Student: What are we starting from?

Tutor: An antibody Fv against a YhcH/YjgK/YiaL family protein from Peptoniphilaceae. Every structure and outcome here is a model's prediction, with nothing measured.

Target: MIFLTIEQNYQQMGLSPVLVKVIDFLKENSLALKSKEIGVYELEGKDIFYQVIETETEEIQRRNAESHKEYLDVQFVVIGEEFIGITPWKNSYKVQNVDVNRDLWLYESVENEGYIHAVEGCVSIFYPEDIHKPQIAVNGPAFEKKVVVKVKYSLIMQ

Starting design: VH: QVQLVQSGAEVKKPGASVKVSCKVSGYSITNYNIHWVRQAPGKGLEWMGGFIPKDGEAIYAQKFQGRVTMTEDTSTDTAYMELSSLRSEDTAVYYCATSSSEEPYFVYLDPWGRGTLVTVSS VL: QSALTQPPSASGSPGQSVTISCTGTSSNIGGSNSVSWYQQHPGKAPKLMIYEVFMNASGVPDRFSGSKSGNTASLTVSGLQAEDEADYYCSSYIYRKGILVFGTGTKVTVL

Co-folded model of the target and the binder:
């Protein structure tokens, strides 16, 4: 996983050109995204698309650990904040549910979970082996607006 | 893969009630919002409502408000839809279908049960 | 809760394309509400074909494609095959109300 802000010199961090382009888009549109309607939007067809969501953060006990296989997540906080639980993948973790259409694996439990504090302007990149538990309340449940960019993993592996 | 197994066909008289079941297998029912959709003979699909297990609540289409109750039994992974004060126009195939309990905005229905025919006749 | 408007029927010859419209309002299809498409063969349950306007459900070939412009969503079925003869329904999820609305349905005939 990679954790950064749009104000960093991320162009010089050795990231894939595809990821730099995605972060450039988020930076260039950060103000406009505050008023962007909830929905699903294409950047490069089905290869790169993004979701604009508005949610209420929840206590950690109500959140599930998840991962993806076909797409990377590039998550961007537009308004508000969250804690995100992070855990490296381990083949011994038991799967609670699978939603193939959503490219979503949910885990019953994970071990040695770390946490990051994502605030407005933070970008979090989750690769297929990055188990993450997003939208955890920081100071009790609160409103958050975020963007989740889905980047087809094969574009990174080329 | 999750599967939905519905109860068998029912014949009811006007004024009676019917309770249709939908058993979830493969994963726990708590992973899903269970929706009920009906289809009268030769007609289109009509959404009746959905159950949100995380909150223990249902949202009903306005047309059915007051006549429909949607519940779940997590110990048997079974959802129920009960429709009261039956009329002949309630003759339809009743489907259960799932959406993800993790998705509040981009909702679609997959998979679907095979349907339960309810016939209301005197 | 008005149903979304679809043409009652559409037809094409094998190998041709058919486009089905689904017209609503700014409160459902318009804006950014999710749109899905379902295929239903006679006597069968509906099957998800397209979700989130343009995404193919698992196992659905790329000759099925979805799009949206303004208050109208479209399903295009290219390379028509005999098995594509079915009823097709659009739906929109109105997230502010937590309700689903289906289209009136389109019978596709393969000539």
């Amino acid at each position: 996983m990679i954790f950064l802000t749009i104000e960093q010199n991320y162009q010089q961090m050795g990231l894939s050109p595809v990821l730099v382009k995605v972060i450039d888009f988020l930076k260039e549109n950060s103000l406009a995204l505050k008023s962007k309607e909830i929905g699903v939007y294409e950047l490069e067809g089905k290869d790169i698309f993004y979701q604009v969501i508005e949610t209420e953060t929840e206590e950690i006990q109500r959140r599930n650990a998840e991962s993806h296989k076909e797409y990377l997540d590039v998550q961007f906080v537009v308004i508000g904040e969250e804690f995100i639980g992070i855990t490296p993948w381990k083949n011994s973790y038991k799967v609670q549910n699978v939603d193939v259409n959503r490219d979503l694996w949910l885990y019953e439990s994970v071990e040695n979970e770390g946490y990051i504090h994502a605030v407005e302007g933070c970008v979090s990149i989750f690769y297929p082996e990055d188990i993450h538990k997003p939208q955890i309340a920081v100071n009790g449940p609160a409103f958050e607006k975020k963007v989740v960019v889905k980047v087809k993993y094969s574009l990174i592996m080329q | 893969q999750v599967q939905l197994v519905q109860s068998g066909a029912e014949v009811k008289k006007p004024g009676a009630s019917v309770k249709v079941s939908c058993k979830v297998s493969g994963y726990s029912i708590t992973n899903y919002n269970i929706h009920w959709v009906r289809q009268a003979p030769g007609k289109g699909l009509e959404w009746m409502g959905g159950f949100i297990p995380k909150d223990g609540e249902a949202i009903y289409a306005q047309k059915f408000q007051g006549r429909v109750t949607m519940t779940e039994d997590t110990s048997t992974d079974t959802a129920y839809m009960e429709l009261s004060s039956l009329r002949s126009e309630d003759t339809a195939v009743y489907y259960c279908a799932t959406s993800s309990s993790e998705e509040p905005y981009f909702v679609y229905l997959d998979p679907w049960g095979r349907g339960t025919l309810v016939t209301v006749s005197s | 809760q008005s149903a979304l408007t679809q043409p009652p029927s559409a037809s094409g010859s094998p190998g041709q394309s058919v486009t089905i419209s689904c017209t609503g309002t700014s409160s459902n299809i318009g804006g950014s509400n999710s749109v899905s498409w379902y295929q239903q063969h006679p006597g069968k349950a509906p099957k998800l074909m397209i979700y989130e306007v343009f995404m193919n459900a698992s196992g659905v070939p790329d000759r099925f494609s979805g799009s949206k412009s303004g208050n109208t969503a479209s399903l295009t079925v290219s390379g028509l095959q005999a098995e594509d003869e079915a009823d097709y329904y659009c739906s929109s999820y109105i997230y502010r109300k937590g309700i689903l609305v289906f289209g009136t349905g389109t019978k596709v005939t393969v000539l």

Numbering runs sequentially along each chain, and residues without a chain label are the target's. The heavy-chain CDR3 lies across Ile38, Ile53, Asn64 and Arg102, while the light-chain CDR2 meets Val40, Lys46 and Phe49.

Student: What happens with heavy-chain Asn31→Ser and Glu102→Thr, plus light-chain Glu52→Thr and Met55→Val?

Tutor: Computed binding goes down sharply. The shorter heavy-chain residues give up hydrogen bonds to Gln96 and Asn64, and light-chain Thr52 cannot keep the salt bridge to Arg102.

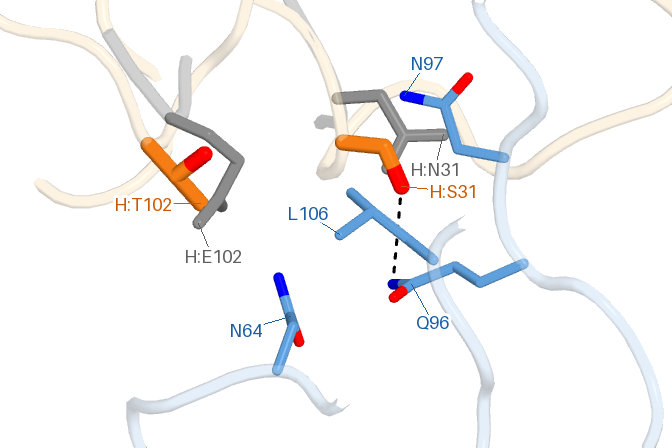
Heavy-chain Glu102→Thr and Asn31→Ser near Asn64, Gln96, Asn97 and Leu106, with old side chains gray, new ones orange and the target blue. Only one of the repeated predictions is pictured each time, with dashes for its possible hydrogen bonds; the discussion ignores those that don't recur across predictions.

Student: And heavy-chain Tyr27→Asp, Tyr105→Phe, Tyr108→Arg and Asp110→Pro?

Tutor: This variant ranks far worse. Hydrogen bonds from heavy-chain 105, 108 and 110 to Glu54, Asp99 and Asn101 vanish. The new arginine also sits beside Arg102, which probably repels it.

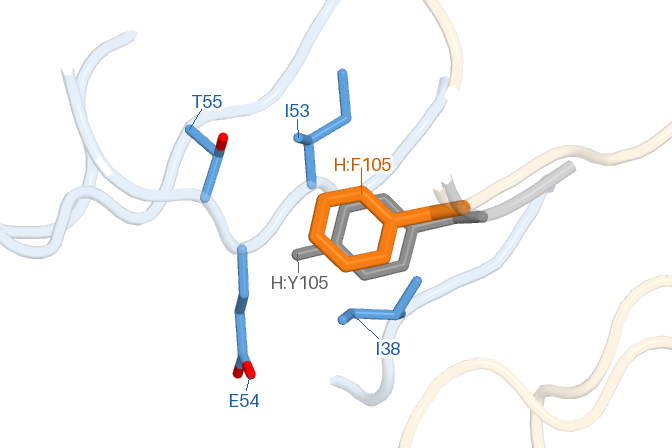
Heavy-chain Tyr105→Phe beside Ile38, Ile53, Glu54 and Thr55.

Student: Heavy-chain Lys54→Arg and Ser100→Glu, with light-chain Phe54→Asp and Arg96→Lys?

Tutor: Predicted binding is greatly reduced. Salt bridges form to Glu58 and Lys46, but like charges also meet: heavy-chain Arg54 with Arg62 and Arg63, heavy-chain Glu100 with Asp99, and light-chain Asp54 with Glu42.

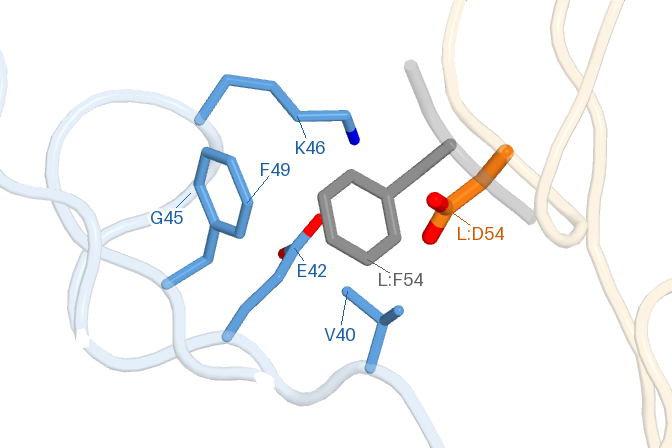
Light-chain Phe54→Asp among Val40, Glu42, Lys46 and Phe49.

Student: What about heavy-chain Glu103→Asp and Tyr105→Val, with light-chain Ser32→Asn and Ala57→Pro?

Tutor: Predicted binding is essentially unchanged, so we keep the starting design. Heavy-chain Asp103 leaves Arg102, and heavy-chain Val105 only grazes Ile38, Ile53 and Glu54, suggesting that the tyrosine is dispensable.

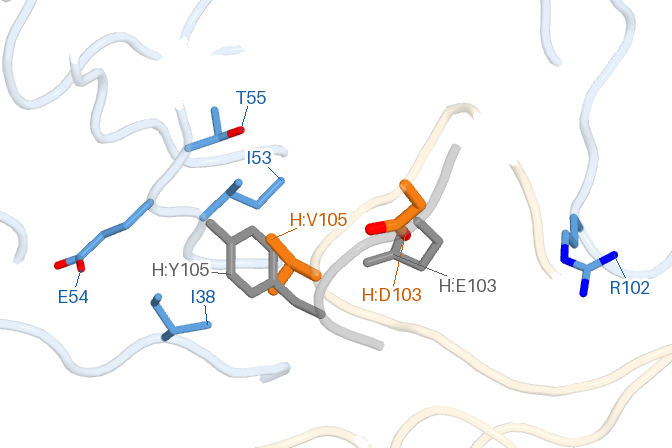
Heavy-chain Tyr105→Val and Glu103→Asp with Ile38, Ile53, Glu54 and Arg102.

Student: Heavy-chain Tyr105→Ile and Tyr108→Phe?

Tutor: It ranks better and becomes the working design. Heavy-chain Ile105 keeps just the hydrophobic contact with Ile53. Heavy-chain Phe108 loses the hydroxyl's bond to Asp99, but rests against Arg102 and hydrogen-bonds to it through the backbone. Either mutation could be responsible.

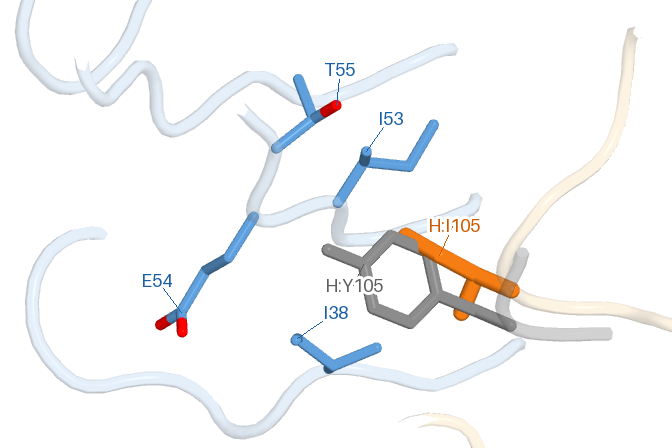
Heavy-chain Tyr105→Ile next to Ile38, Ile53 and Glu54.

Student: Next, heavy-chain Phe106→Leu with light-chain Phe54→Asp and Met55→Phe?

Tutor: Computed binding goes up, and all three carry forward. Heavy-chain 106 trades the patch around Val40 and Ile53 for Arg102. Light-chain Asp54 leaves Val40 and Phe49 and makes a backbone hydrogen bond to Lys46, while light-chain Phe55 lies against Lys46 and Phe49. That aspartate appeared earlier in a much poorer variant, so its company seems to matter.

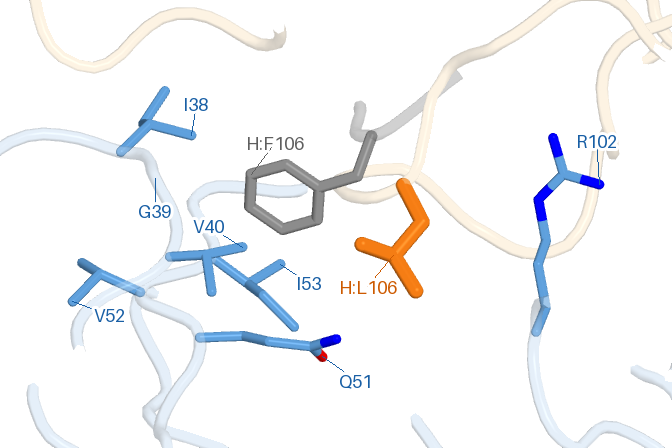
Heavy-chain Phe106→Leu with Ile38, Val40, Gln51, Ile53 and Arg102.

Student: Heavy-chain Ser100→Ala and Phe108→Trp?

Tutor: By the model, this is much less likely to bind. Both positions keep their contacts, but heavy-chain Ile105 loses Gln51 and Ile53. The larger ring may displace the loop, though the contacts don't settle that.

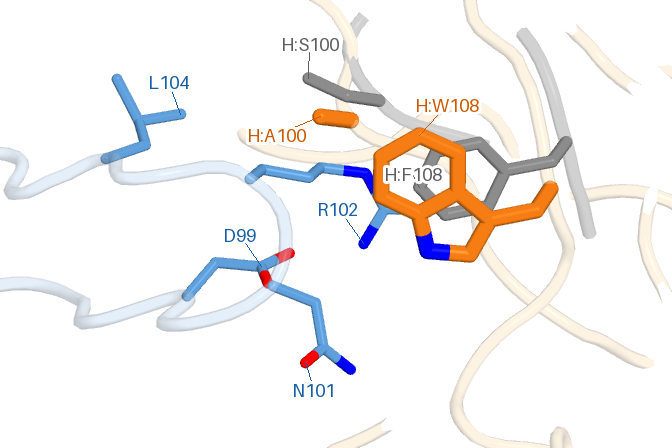
Heavy-chain Phe108→Trp and Ser100→Ala around Asp99, Asn101 and Arg102.

Student: Suppose we revert with light-chain Asp54→Phe and Phe55→Met, adding heavy-chain Ser100→Val and Glu103→Asp?

Tutor: Computed binding goes down steeply. Light-chain 54 releases Lys46 and light-chain 55 releases Phe49. New packing by heavy-chain Val100 on Val98 and Asp99, and a salt bridge from heavy-chain Asp103 to Arg102, apparently cannot compensate.

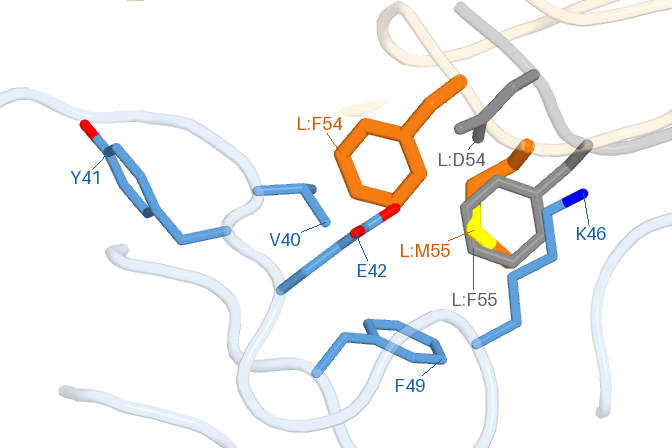
Light-chain Asp54→Phe and Phe55→Met near Glu42, Lys46 and Phe49.

Student: Light-chain Phe55→Asp and Arg96→Thr?

Tutor: The variant ranks much worse. The aspartate pairs with Lys46 but abandons Phe49. In the working design, light-chain Arg96 now touches Ile38 and forms salt bridges with Glu37 and Glu54; the short, neutral threonine does none of this.

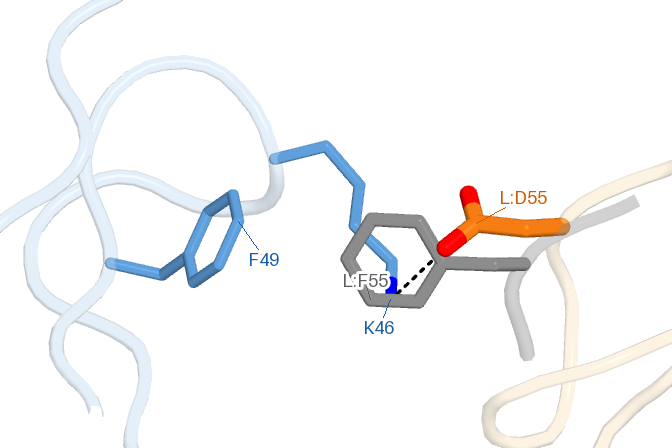
Light-chain Phe55→Asp beside Lys46 and Phe49.

Student: How about heavy-chain Tyr27→Met with light-chain Tyr51→Arg and Tyr95→Phe?

Tutor: Predicted binding is reduced. The methionine and arginine preserve the old contacts, and the phenylalanine loses only Gly39. Elsewhere, bonds to Asn97 and Arg62 and packing on Ile53 disappear, so no single cause stands out.

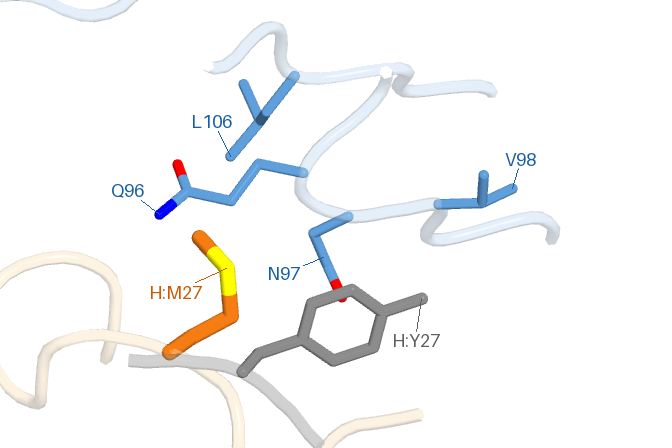
Heavy-chain Tyr27→Met near Gln96, Asn97, Val98 and Leu106.

Student: Heavy-chain Tyr32→Phe and Glu103→Asp, plus light-chain Ser32→Asp and Arg96→Lys?

Tutor: The model makes this less likely to bind. Without its hydroxyl, heavy-chain 32 loses Asn97. Light-chain Asp32 swaps the Ile38 backbone for Tyr41. Light-chain Lys96 holds only Glu37, perhaps because spanning two carboxylates takes arginine's broader head.

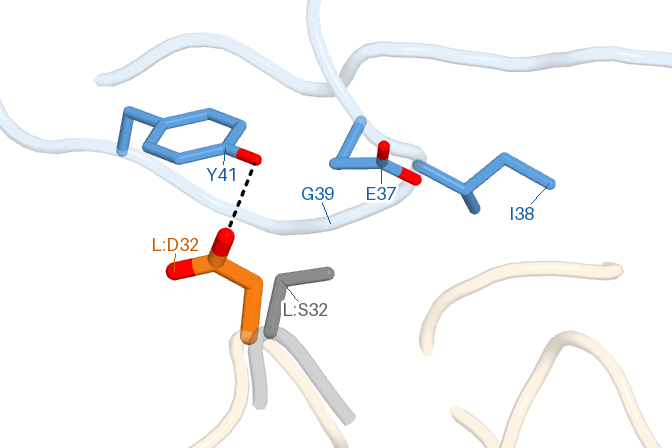
Light-chain Ser32→Asp with Glu37, Ile38, Gly39 and Tyr41.

Student: And heavy-chain Tyr27→Phe and Ile105→Ser, with light-chain Tyr51→Ser and Arg96→Asn?

Tutor: It ranks worse. Heavy-chain Phe27 adds a contact with Leu106, but the three smaller residues all lose something: Ile53 for heavy-chain 105, Asn101 for light-chain 51, and both salt bridges for light-chain 96.

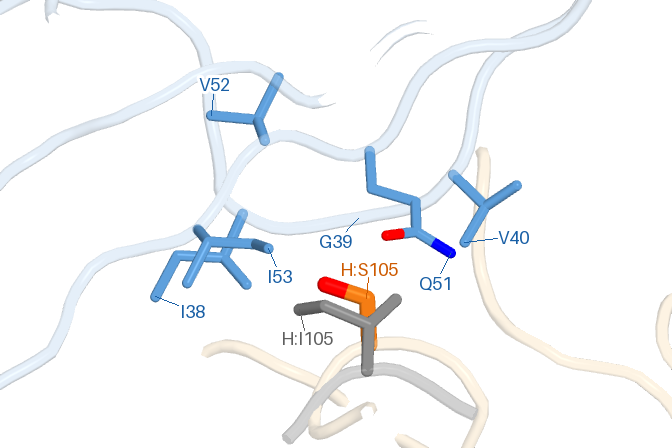
Heavy-chain Ile105→Ser near Val40, Gln51 and Ile53.

Student: Heavy-chain Ile52→Asp, Glu102→Tyr and Glu103→Asp, with light-chain Tyr51→Phe?

Tutor: Predicted binding is improved, making this the working design. Heavy-chain Glu102 sat near the like-charged Glu66. Tyrosine removes that conflict, hydrogen-bonds to Arg63, Glu66 and the Asn64 backbone, and packs against all three and Leu106. Heavy-chain Asp103 forms a salt bridge with Arg102, light-chain Phe51 still touches Asn101 without a hydrogen bond, and heavy-chain 52 stays off the target. The tyrosine is the likeliest contributor, but no variant isolates it.

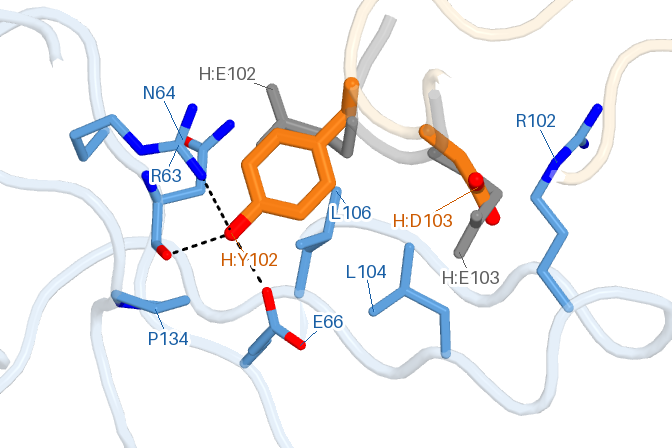
Heavy-chain Glu102→Tyr and Glu103→Asp among Arg63, Asn64, Glu66, Arg102 and Leu106.

Student: What of heavy-chain Phe108→Glu with light-chain Glu52→Leu and Phe55→Glu?

Tutor: Computed binding goes down a long way. The glutamates gain salt bridges to Arg102 and Lys46, but ring packing on Asn101, Arg102 and Phe49 goes, and heavy-chain Asp103 loses Arg102. Light-chain Leu52 still touches Val40. Charge pairing seems a poor substitute for these rings.

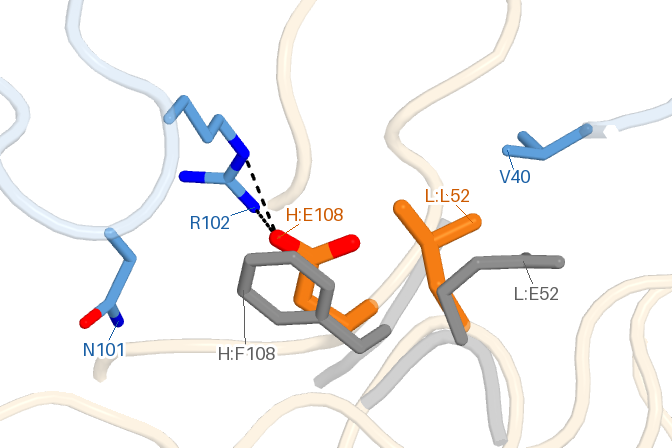
Heavy-chain Phe108→Glu and light-chain Glu52→Leu with Val40, Asn101 and Arg102.

Student: Which design comes out best?

Tutor: The working design that gained heavy-chain Tyr102. It ranks far better than the start, with a confidently predicted interface.

Final design: VH: QVQLVQSGAEVKKPGASVKVSCKVSGYSITNYNIHWVRQAPGKGLEWMGGFDPKDGEAIYAQKFQGRVTMTEDTSTDTAYMELSSLRSEDTAVYYCATSSSYDPILVFLDPWGRGTLVTVSS VL: QSALTQPPSASGSPGQSVTISCTGTSSNIGGSNSVSWYQQHPGKAPKLMIFEVDFNASGVPDRFSGSKSGNTASLTVSGLQAEDEADYYCSSYIYRKGILVFGTGTKVTVL

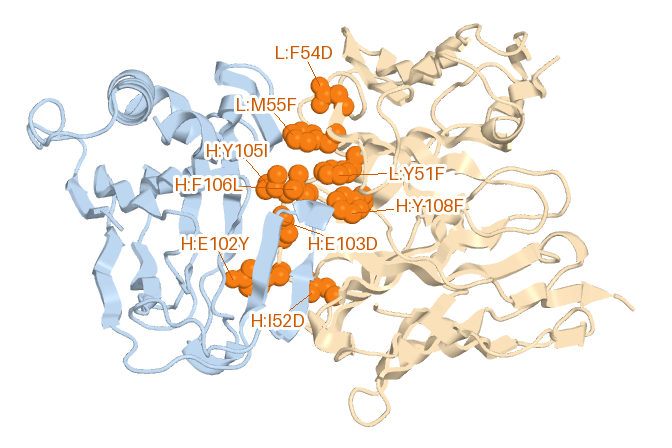
The final complex, with the target pale blue, the binder pale orange and side chains differing from the start as orange spheres.

Student: So what does this target want?

Tutor: The predictions favor surrounding Arg102 with heavy-chain Ser100, Asp103, Leu106 and Phe108, combining one acidic partner with packing. They favor a hydrogen-bonding aromatic at heavy-chain 102 for Arg63, Asn64 and Glu66, and an aliphatic residue at heavy-chain 105 for Ile53. On the light chain, they favor a ring at 51 against Asn101, Asp54 at Lys46, Phe55 on Phe49, and Arg96 between Glu37 and Glu54.

Changes to avoid are charges at heavy-chain 108 or light-chain 55, tryptophan at heavy-chain 108, and replacing heavy-chain Ser100 or light-chain Glu52 or Arg96. Since mutations always come in groups here, each of these preferences remains an inference.